The surface we are looking at lies on a plant carboxypeptidase D. It consists mainly of a helical stretch, where leucine, valine and aromatic side chains sit beside glutamines, with loops and strands around the edges.

Here is the target: WHDTPRSMLPIYKELIAAGLRIWVFSGDTDAVVPLTATRYSIGALGLPTTTSWHPWYDDQEVGGWSQVYKGLTLVSVRGAGHEVPLHRPRQALVLFQYFLQGKPMPGQTKNATLA

And here is the starting binder, a nanobody: QVQLVESGGGLVQAGDSLRLSCAASGRSISSLLEGWFRQAPGKERERVASIFIINGRLDYADSVKGRFTISRDNAKRTLYLQMNTLKPEDTAVYYCAALSSDFLQYWGQGTQVTVSS

This is the structural model for those sequences.
Amino acid sequence: WHDTPRSMLPIYKELIAAGLRIWVFSGDTDAVVPLTATRYSIGALGLPTTTSWHPWYDDQEVGGWSQVYKGLTLVSVRGAGHEVPLHRPRQALVLFQYFLQGKPMPGQTKNATLA
Amino acid sequence: QVQLVESGGGLVQAGDSLRLSCAASGRSISSLLEGWFRQAPGKERERVASIFIINGRLDYADSVKGRFTISRDNAKRTLYLQMNTLKPEDTAVYYCAALSSDFLQYWGQGTQVTVSS
């Protein structure tokens, strides 16, 4: 029994070696490719972790989770299934903008109010 | 589909100011007017200024900080770039960009800015 999808790891390694910036995203309710399987597969690449698994925020609300590796960023989207843009269009815009700008996913805004 | 039309470009002298506008039209369920880019002849397109979706945070290229100001009017679906203290090296075609939730980036046709010394 393989504990990683064997067809994806060589592709990720090749793209990283080519100097491409790689972001992998997944909805946390994805029944087709579970987030836990994606995290395990990415971990098997052996890339150094720059920023450990942590929440990212849409202002005051957790938007999902992220881990930053050298050469690759993994981003989850809370409450999204397999089709993230369909289920969470605002979070998809956040993900896309931050990817294009080369910025880490956002942290919580300082002016939070406990309700 | 989102359509973007830039305006306000022209020929000016060093030290002058210009204000660029970018009007968005067309139907989009979820899109974001994100920022301004420019491309000089023979060079790659570079980011000039951006407005982030979270809290409207602004980001500028080092070469324009303190001289350019980006703003957005969501009611008018319009993005602006105020360019002060223009220099010959600011000469380029300026483009605005929008993002869609479907991971597509849209560009306008561009407006030429030429700064003579």

Every structure and outcome here was computed, and none was confirmed by experiment. Numbering runs sequentially along each chain, not by an antibody scheme, and all mutations are in the binder.

At the start, the binder's CDR2 lay across target Val94, Gln97, Tyr98 and Gln101, while CDR3 covered a hydrophobic patch around target Phe96. That design was the first running best.

## Positions 99 and 101

For leucine 99 to phenylalanine with serine 101 to tryptophan, the model expected binding to fall sharply. In CDR3, Leu99 had rested on target Phe96, Gln97 and Leu100, and Ser101 on target Pro89 and Leu93. The mutant could not be placed reliably, so crowding by the two rings is only an inference.

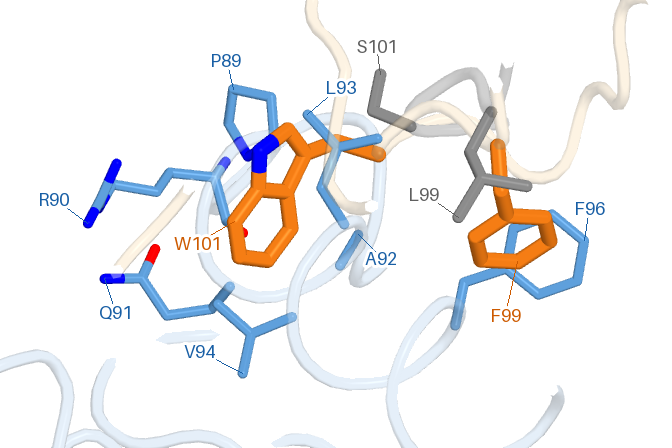
Leucine 99 to phenylalanine and serine 101 to tryptophan are overlaid on the earlier pose, old side chains gray, new ones orange, and target residues including Pro89, Leu93 and Phe96 blue. The close-ups each come from a single predicted structure, whose polar contacts are dashed; only those that persist from model to model count as bonds in the text.

## Positions 50 and 59

With serine 50 to aspartate and aspartate 59 to serine, predicted association deteriorated greatly. In CDR2, Ser50 had hydrogen-bonded to target Gln101, and binder Asp59 had formed a salt bridge with target Lys103. No dependable pose emerged, but serine lacks the charge for such a bridge.

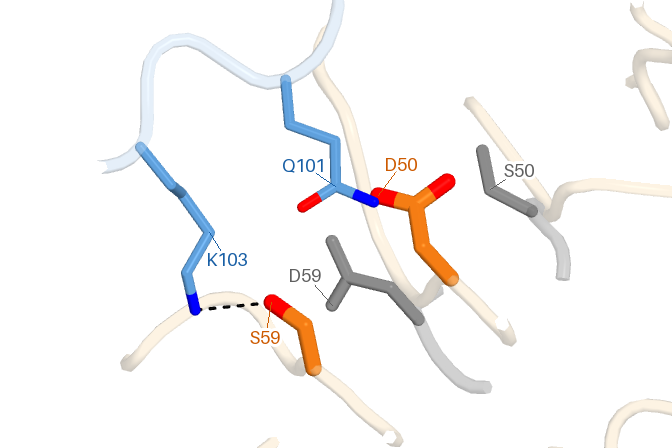
Serine 50 to aspartate and aspartate 59 to serine appear with target Gln101 and Lys103.

## Positions 101 and 104

Against the running best, serine 101 to aspartate with leucine 104 to glutamate lowered predicted affinity steeply. Ser101 had met target Pro89 and Leu93, while Leu104 only grazed target Phe96. The new geometry was uncertain, though charge is generally costly to bury against such nonpolar residues.

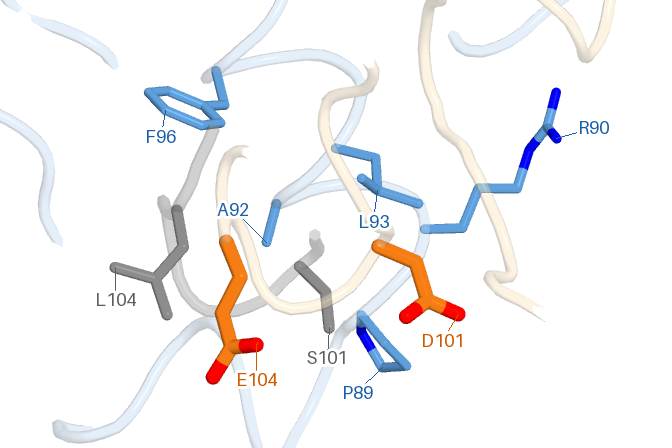
Serine 101 to aspartate and leucine 104 to glutamate are overlaid near target Pro89, Leu93 and Phe96.

## Positions 52 and 101

For phenylalanine 52 to serine with serine 101 to tyrosine, binding was expected to drop heavily. Phe52 had spanned target Gln97, Tyr98, Gln101 and Lys103. This design removed that broad contact surface and added bulk in CDR3; with no trustworthy structure, either mutation could be responsible.

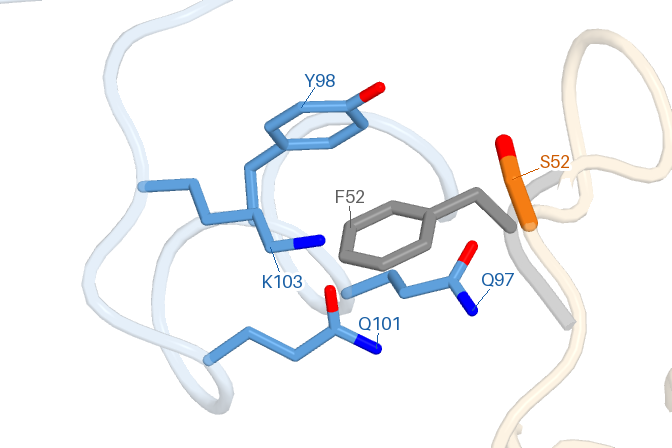
Phenylalanine 52 to serine appears with target Gln97, Tyr98, Gln101 and Lys103.

## Positions 31 and 34

With serine 31 to glycine and glutamate 34 to glutamine, modelled association became far weaker. These CDR1 residues had only brushed the target, Ser31 at Leu93 and Glu34 at Gln97 and Gln101. The mutant's placement was unresolved, and such light contacts do not explain the loss.

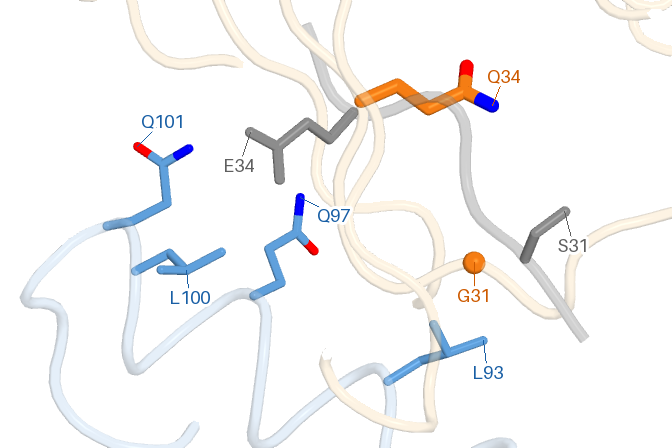
Serine 31 to glycine and glutamate 34 to glutamine are overlaid near target Leu93, Gln97 and Gln101.

## Positions 50 and 104

Relative to the running best, serine 50 to threonine with leucine 104 to glycine greatly lowered computed affinity. No firm pose resulted. Threonine's methyl group might have disturbed the hydrogen bond to target Gln101, or glycine might have loosened CDR3 beside target Phe96.

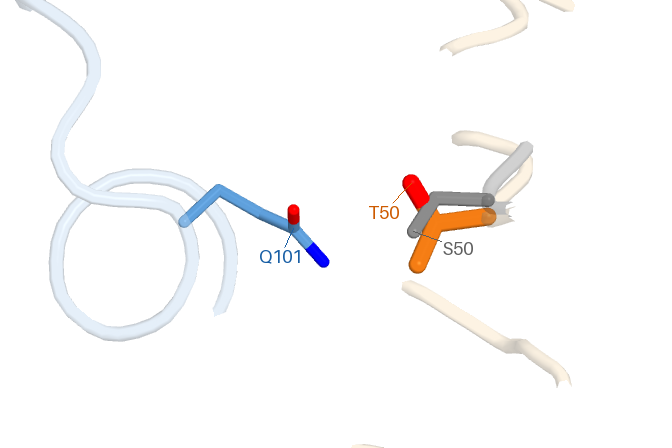
Serine 50 to threonine is overlaid beside target Gln101.

## Positions 32 and 99

For leucine 32 to serine with leucine 99 to asparagine, the model expected much weaker binding. Leu32 had skimmed target Leu93 and Gln97, and Leu99 had lain against target Phe96 and Leu100. The polar replacements plausibly sacrificed hydrophobic packing, although their contacts could not be established.

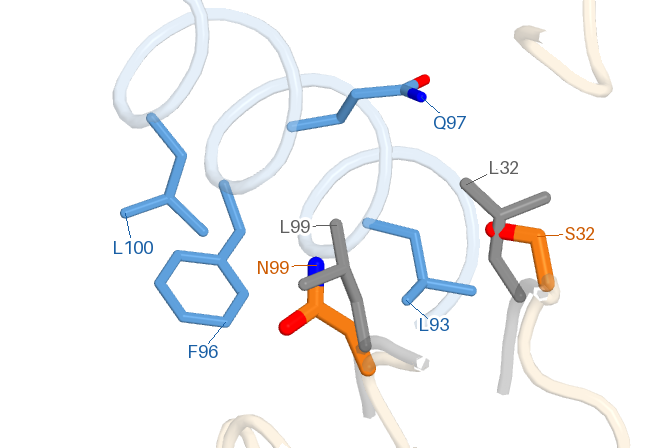
Leucine 32 to serine and leucine 99 to asparagine are overlaid near target Leu93, Phe96 and Leu100.

## Positions 53 and 54

With isoleucine 53 to tryptophan and isoleucine 54 to tryptophan, predicted association deteriorated severely. Ile53 had fitted against target Arg90, Leu93 and Val94, and Ile54 against target Asp58, Val94, Tyr98 and Pro106. No convincing complex formed, perhaps because adjacent indole rings needed too much room.

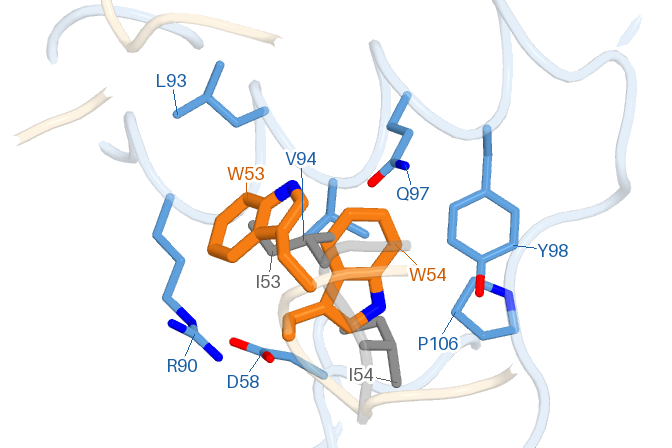
Isoleucines 53 and 54 change to tryptophan beside target Leu93, Val94, Tyr98 and Pro106.

## Positions 31 and 104

With the running best as the baseline, serine 31 to aspartate and leucine 104 to valine lowered predicted affinity. Ser31 had lightly touched target Leu93, and Leu104 target Phe96. Those marginal contacts, and an uncertain new pose, left the decline unexplained.

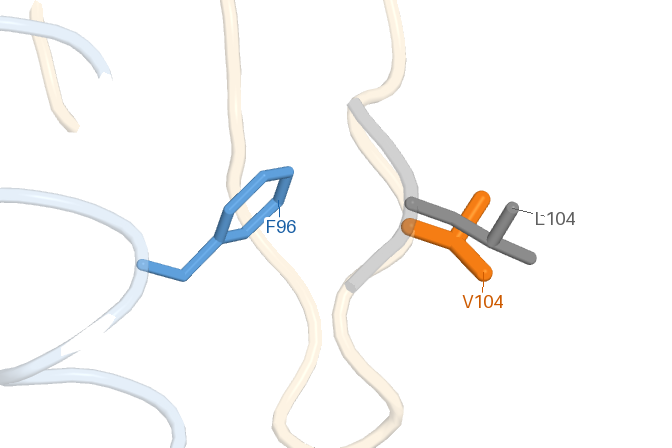
Leucine 104 to valine is overlaid beside target Phe96.

## Positions 53 and 100

For isoleucine 53 to tyrosine with serine 100 to asparagine, expected binding fell a long way. Besides its side-chain packing, Ile53 had made a backbone hydrogen bond to target Gln97; binder Ser100 scarcely reached target Leu93 and Phe96. A larger ring might have displaced that backbone, but no reliable structure showed it.

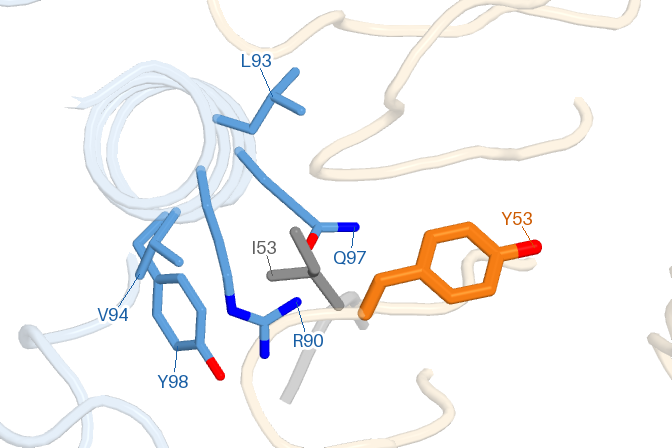
Isoleucine 53 to tyrosine is overlaid near target Arg90, Leu93, Val94 and Gln97.

## Positions 50 and 53

With serine 50 to glutamate and isoleucine 53 to valine, modelled association weakened greatly. The pose was again doubtful. A longer, charged side chain may have fitted poorly beside target Gln101, or the shorter valine may have covered less of target Leu93 and Val94.

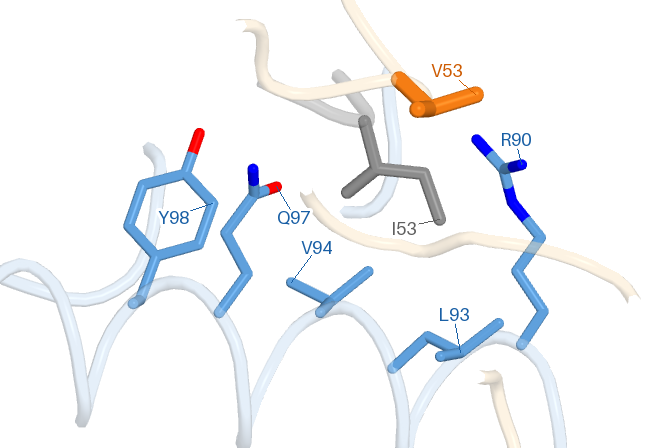
Isoleucine 53 to valine is overlaid near target Arg90, Leu93 and Val94.

## Positions 34 and 54

Compared with the running best, glutamate 34 to serine with isoleucine 54 to phenylalanine lowered computed affinity. Ser34 still grazed target Gln97, but no longer Gln101. Phe54 kept target Val94 while trading Asp58, Tyr98 and Pro106 for Arg90 and Leu93. Binder Ile53 lost target Val94, and binder Asn55 lost its hydrogen bond to target Thr109, suggesting that the ring intruded on its neighbours.

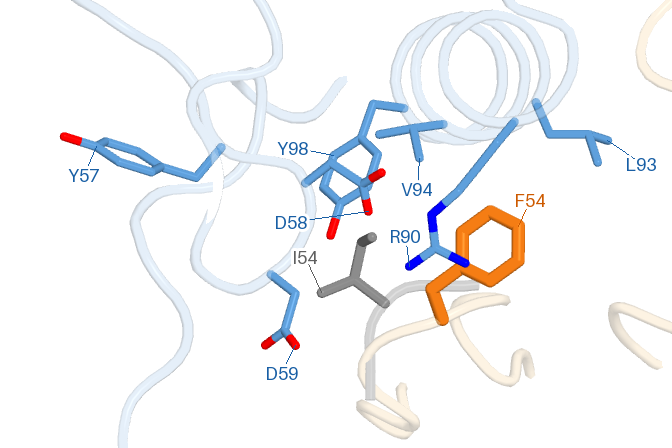
Isoleucine 54 to phenylalanine appears with target Asp58, Arg90, Leu93 and Val94.

## Positions 52 and 55

For phenylalanine 52 to isoleucine with asparagine 55 to leucine, the model expected binding to plunge. The binder gave up its ring against target Tyr98 and the amide that bonded to target Thr109. Either loss could have mattered, and the new arrangement remained unclear.

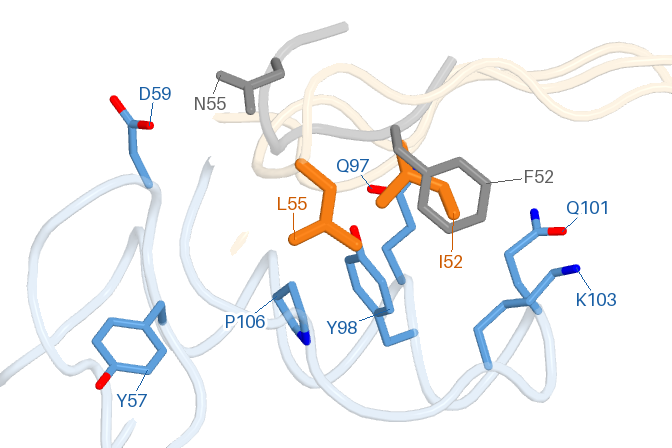
Phenylalanine 52 to isoleucine and asparagine 55 to leucine are overlaid near target Asp59, Tyr98 and Gln101.

## Positions 54 and 101

With isoleucine 54 to tyrosine and serine 101 to leucine, predicted association deteriorated. Tyr54 lay against target Arg90 and Val94, leaving Asp58, Tyr98 and Pro106, while Leu101 kept target Leu93 but lost Pro89. Binder Asn55 switched its hydrogen bond from target Thr109 to Tyr98. Once more, a ring at 54 seemed to rearrange CDR2.

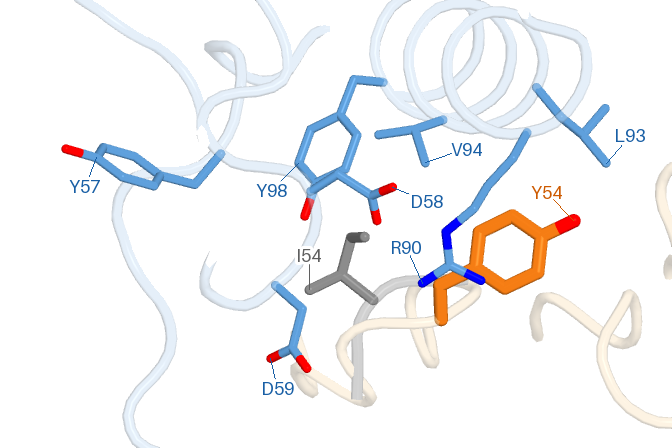
Isoleucine 54 to tyrosine appears with target Arg90, Val94 and Tyr98.

## Positions 101 and 105

Against the running best, serine 101 to arginine with glutamine 105 to glutamate sharply lowered predicted affinity. Ser101 had sat by target Pro89 and Leu93, and Gln105 had just reached target Phe96 and Leu100. Charges may have suited neither nonpolar site, though the mutant could not be positioned with confidence.

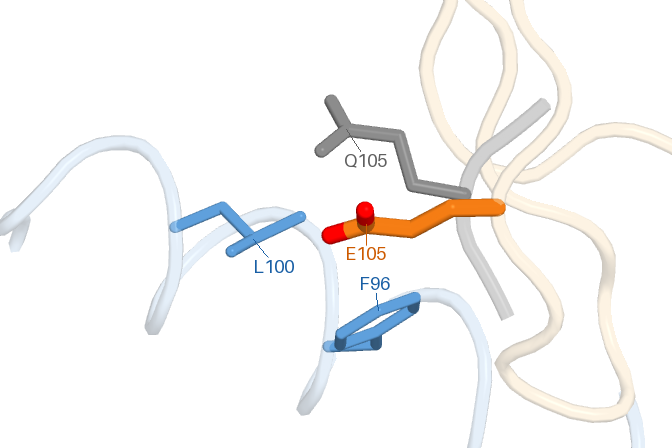
Glutamine 105 to glutamate is overlaid near target Phe96 and Leu100.

## Positions 55 and 104

For asparagine 55 to aspartate with leucine 104 to glutamate, the model expected binding to hold, and the starting design remained the running best. Asp55 lost the bond to target Thr109 and found no stable partner, Glu104 grazed target Phe96 as leucine had, and framework Arg47 gained contact with target Gln101. Since Glu104 was tolerated here, Asp101 became the likelier culprit in their earlier pairing.

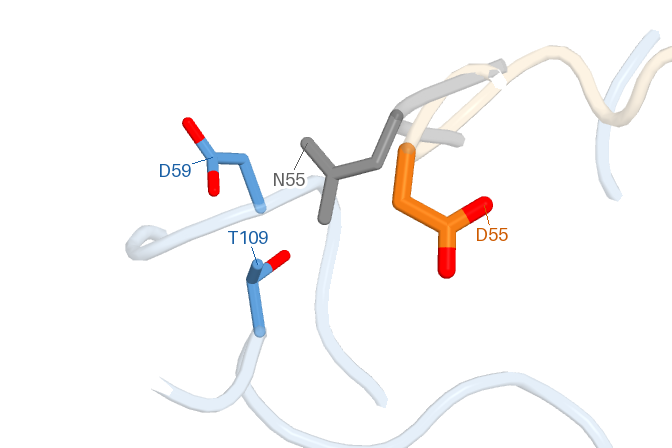
Asparagine 55 to aspartate appears with target Asp59 and Thr109.

## Positions 103 and 105

With phenylalanine 103 to tryptophan and glutamine 105 to serine, modelled association deteriorated drastically. Phe103 had nestled among target Phe25, Pro85, Ala92, Leu95 and Phe96, with Gln105 at the edge of that patch. Lacking a credible pose, this design alone could not tell us which mutation was costly.

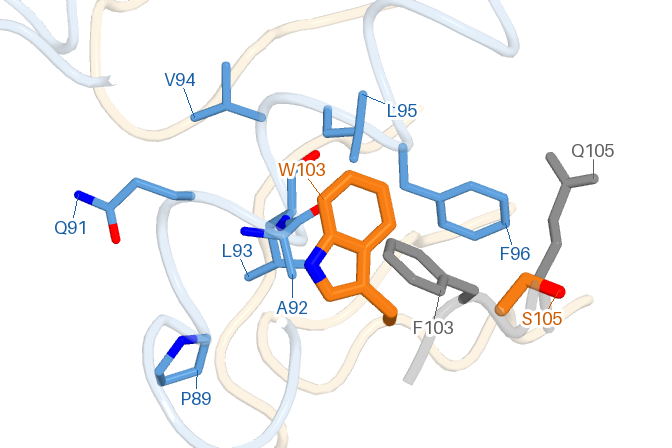
Phenylalanine 103 to tryptophan and glutamine 105 to serine are overlaid near target Ala92, Leu95 and Phe96.

## Positions 55 and 103

Relative to the running best, asparagine 55 to arginine with phenylalanine 103 to tryptophan raised predicted affinity, and both mutations were carried forward. Where Asn55 had hydrogen-bonded to target Thr109, Arg55 leaned against it and formed a salt bridge with target Asp59. Trp103 kept the phenylalanine's hydrophobic partners. Elsewhere, binder Arg47 came against target Gln101, and binder Ile54 lost target Asp58.

Arginine's reach and positive charge plausibly suited that acidic loop, and the indole may have filled its patch more fully, but neither was tried alone. Evidently Trp103 could be accommodated, which shifted suspicion in the previous design toward Ser105.

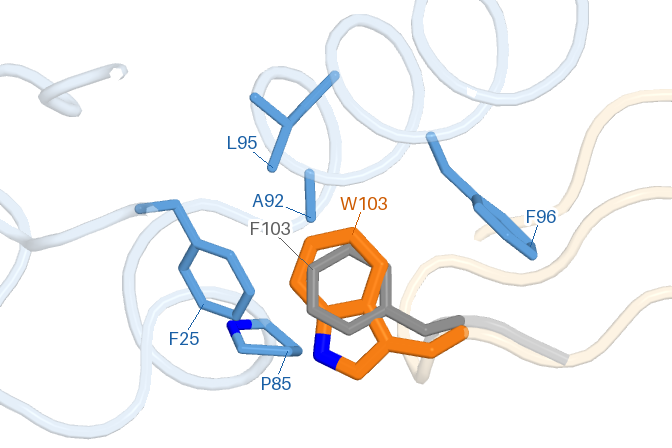
Phenylalanine 103 to tryptophan appears with target Phe25, Pro85, Ala92, Leu95 and Phe96.

## Positions 50 and 52

For serine 50 to tyrosine with phenylalanine 52 to tryptophan, the model expected binding to rise further, and both were kept. In the running best, Ser50 had only brushed target Gln101; Tyr50 lay against target Gln97 and Gln101 and hydrogen-bonded to both. Trp52 retained target Gln97, Tyr98 and Gln101, though not Lys103. Binder Arg47 exchanged packing for a hydrogen bond to target Gln101, and binder Leu99 lost target Leu100.

Tyrosine offered the glutamines a flat face and a far-reaching hydroxyl, a combination that aspartate, threonine and glutamate lacked. Tryptophan preserved the aromatic surface that serine and isoleucine had removed. Both explanations are plausible, but the gain belonged to the pair.

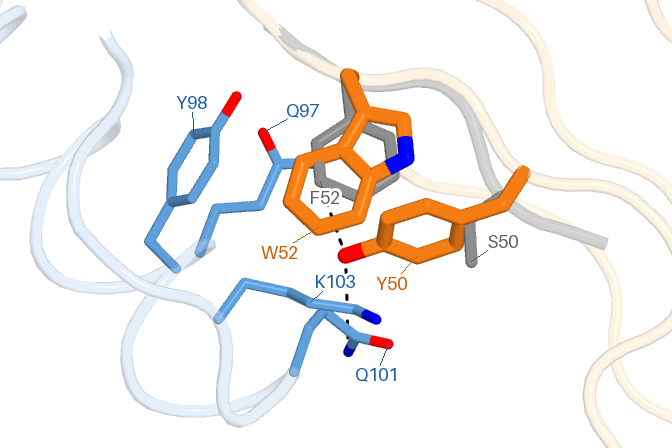
Serine 50 to tyrosine and phenylalanine 52 to tryptophan appear with target Gln97, Tyr98, Gln101 and Lys103.

## What this surface asks of a binder

The overall best design carried Tyr50, Trp52, Arg55 and Trp103. It was predicted to bind far better than the start, with moderate confidence in its interface.

Here is its sequence: QVQLVESGGGLVQAGDSLRLSCAASGRSISSLLEGWFRQAPGKERERVAYIWIIRGRLDYADSVKGRFTISRDNAKRTLYLQMNTLKPEDTAVYYCAALSSDWLQYWGQGTQVTVSS

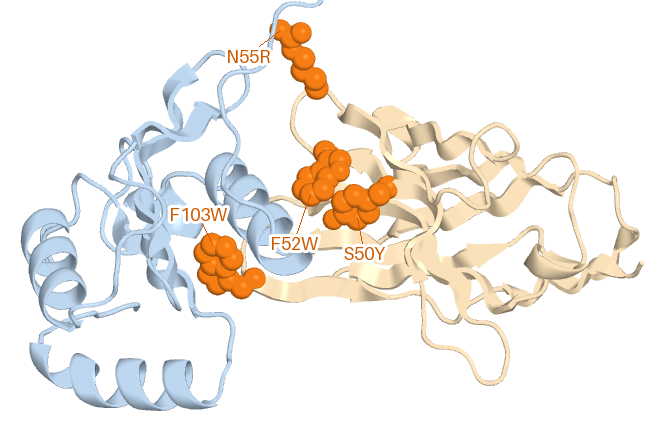
The whole complex is shown with the target pale blue, the binder pale orange and the mutated side chains as orange spheres.

In CDR2, the predictions favored aromatic side chains at 50 and 52 over target Gln97, Tyr98 and Gln101, with a hydroxyl at 50 to engage the glutamines. They favored keeping isoleucine at 53 and 54, preserving the backbone hydrogen bonds from 51 and 53 to target Gln97, and placing a long, positive side chain at 55 toward target Asp59. In CDR3, they favored leucine at 99, a small serine at 101, a large aromatic at 103 against target Phe25 and Phe96, and glutamine at 105, which ended up against target Leu100.

The predictions argued against rings at 53 or 54, bulk or charge at 101, acids at 50 and removal of the ring at 52. Designs that altered the lightly touching CDR1 residues also fared worse. Because mutations always came in pairs, each of these single-position preferences remains an inference.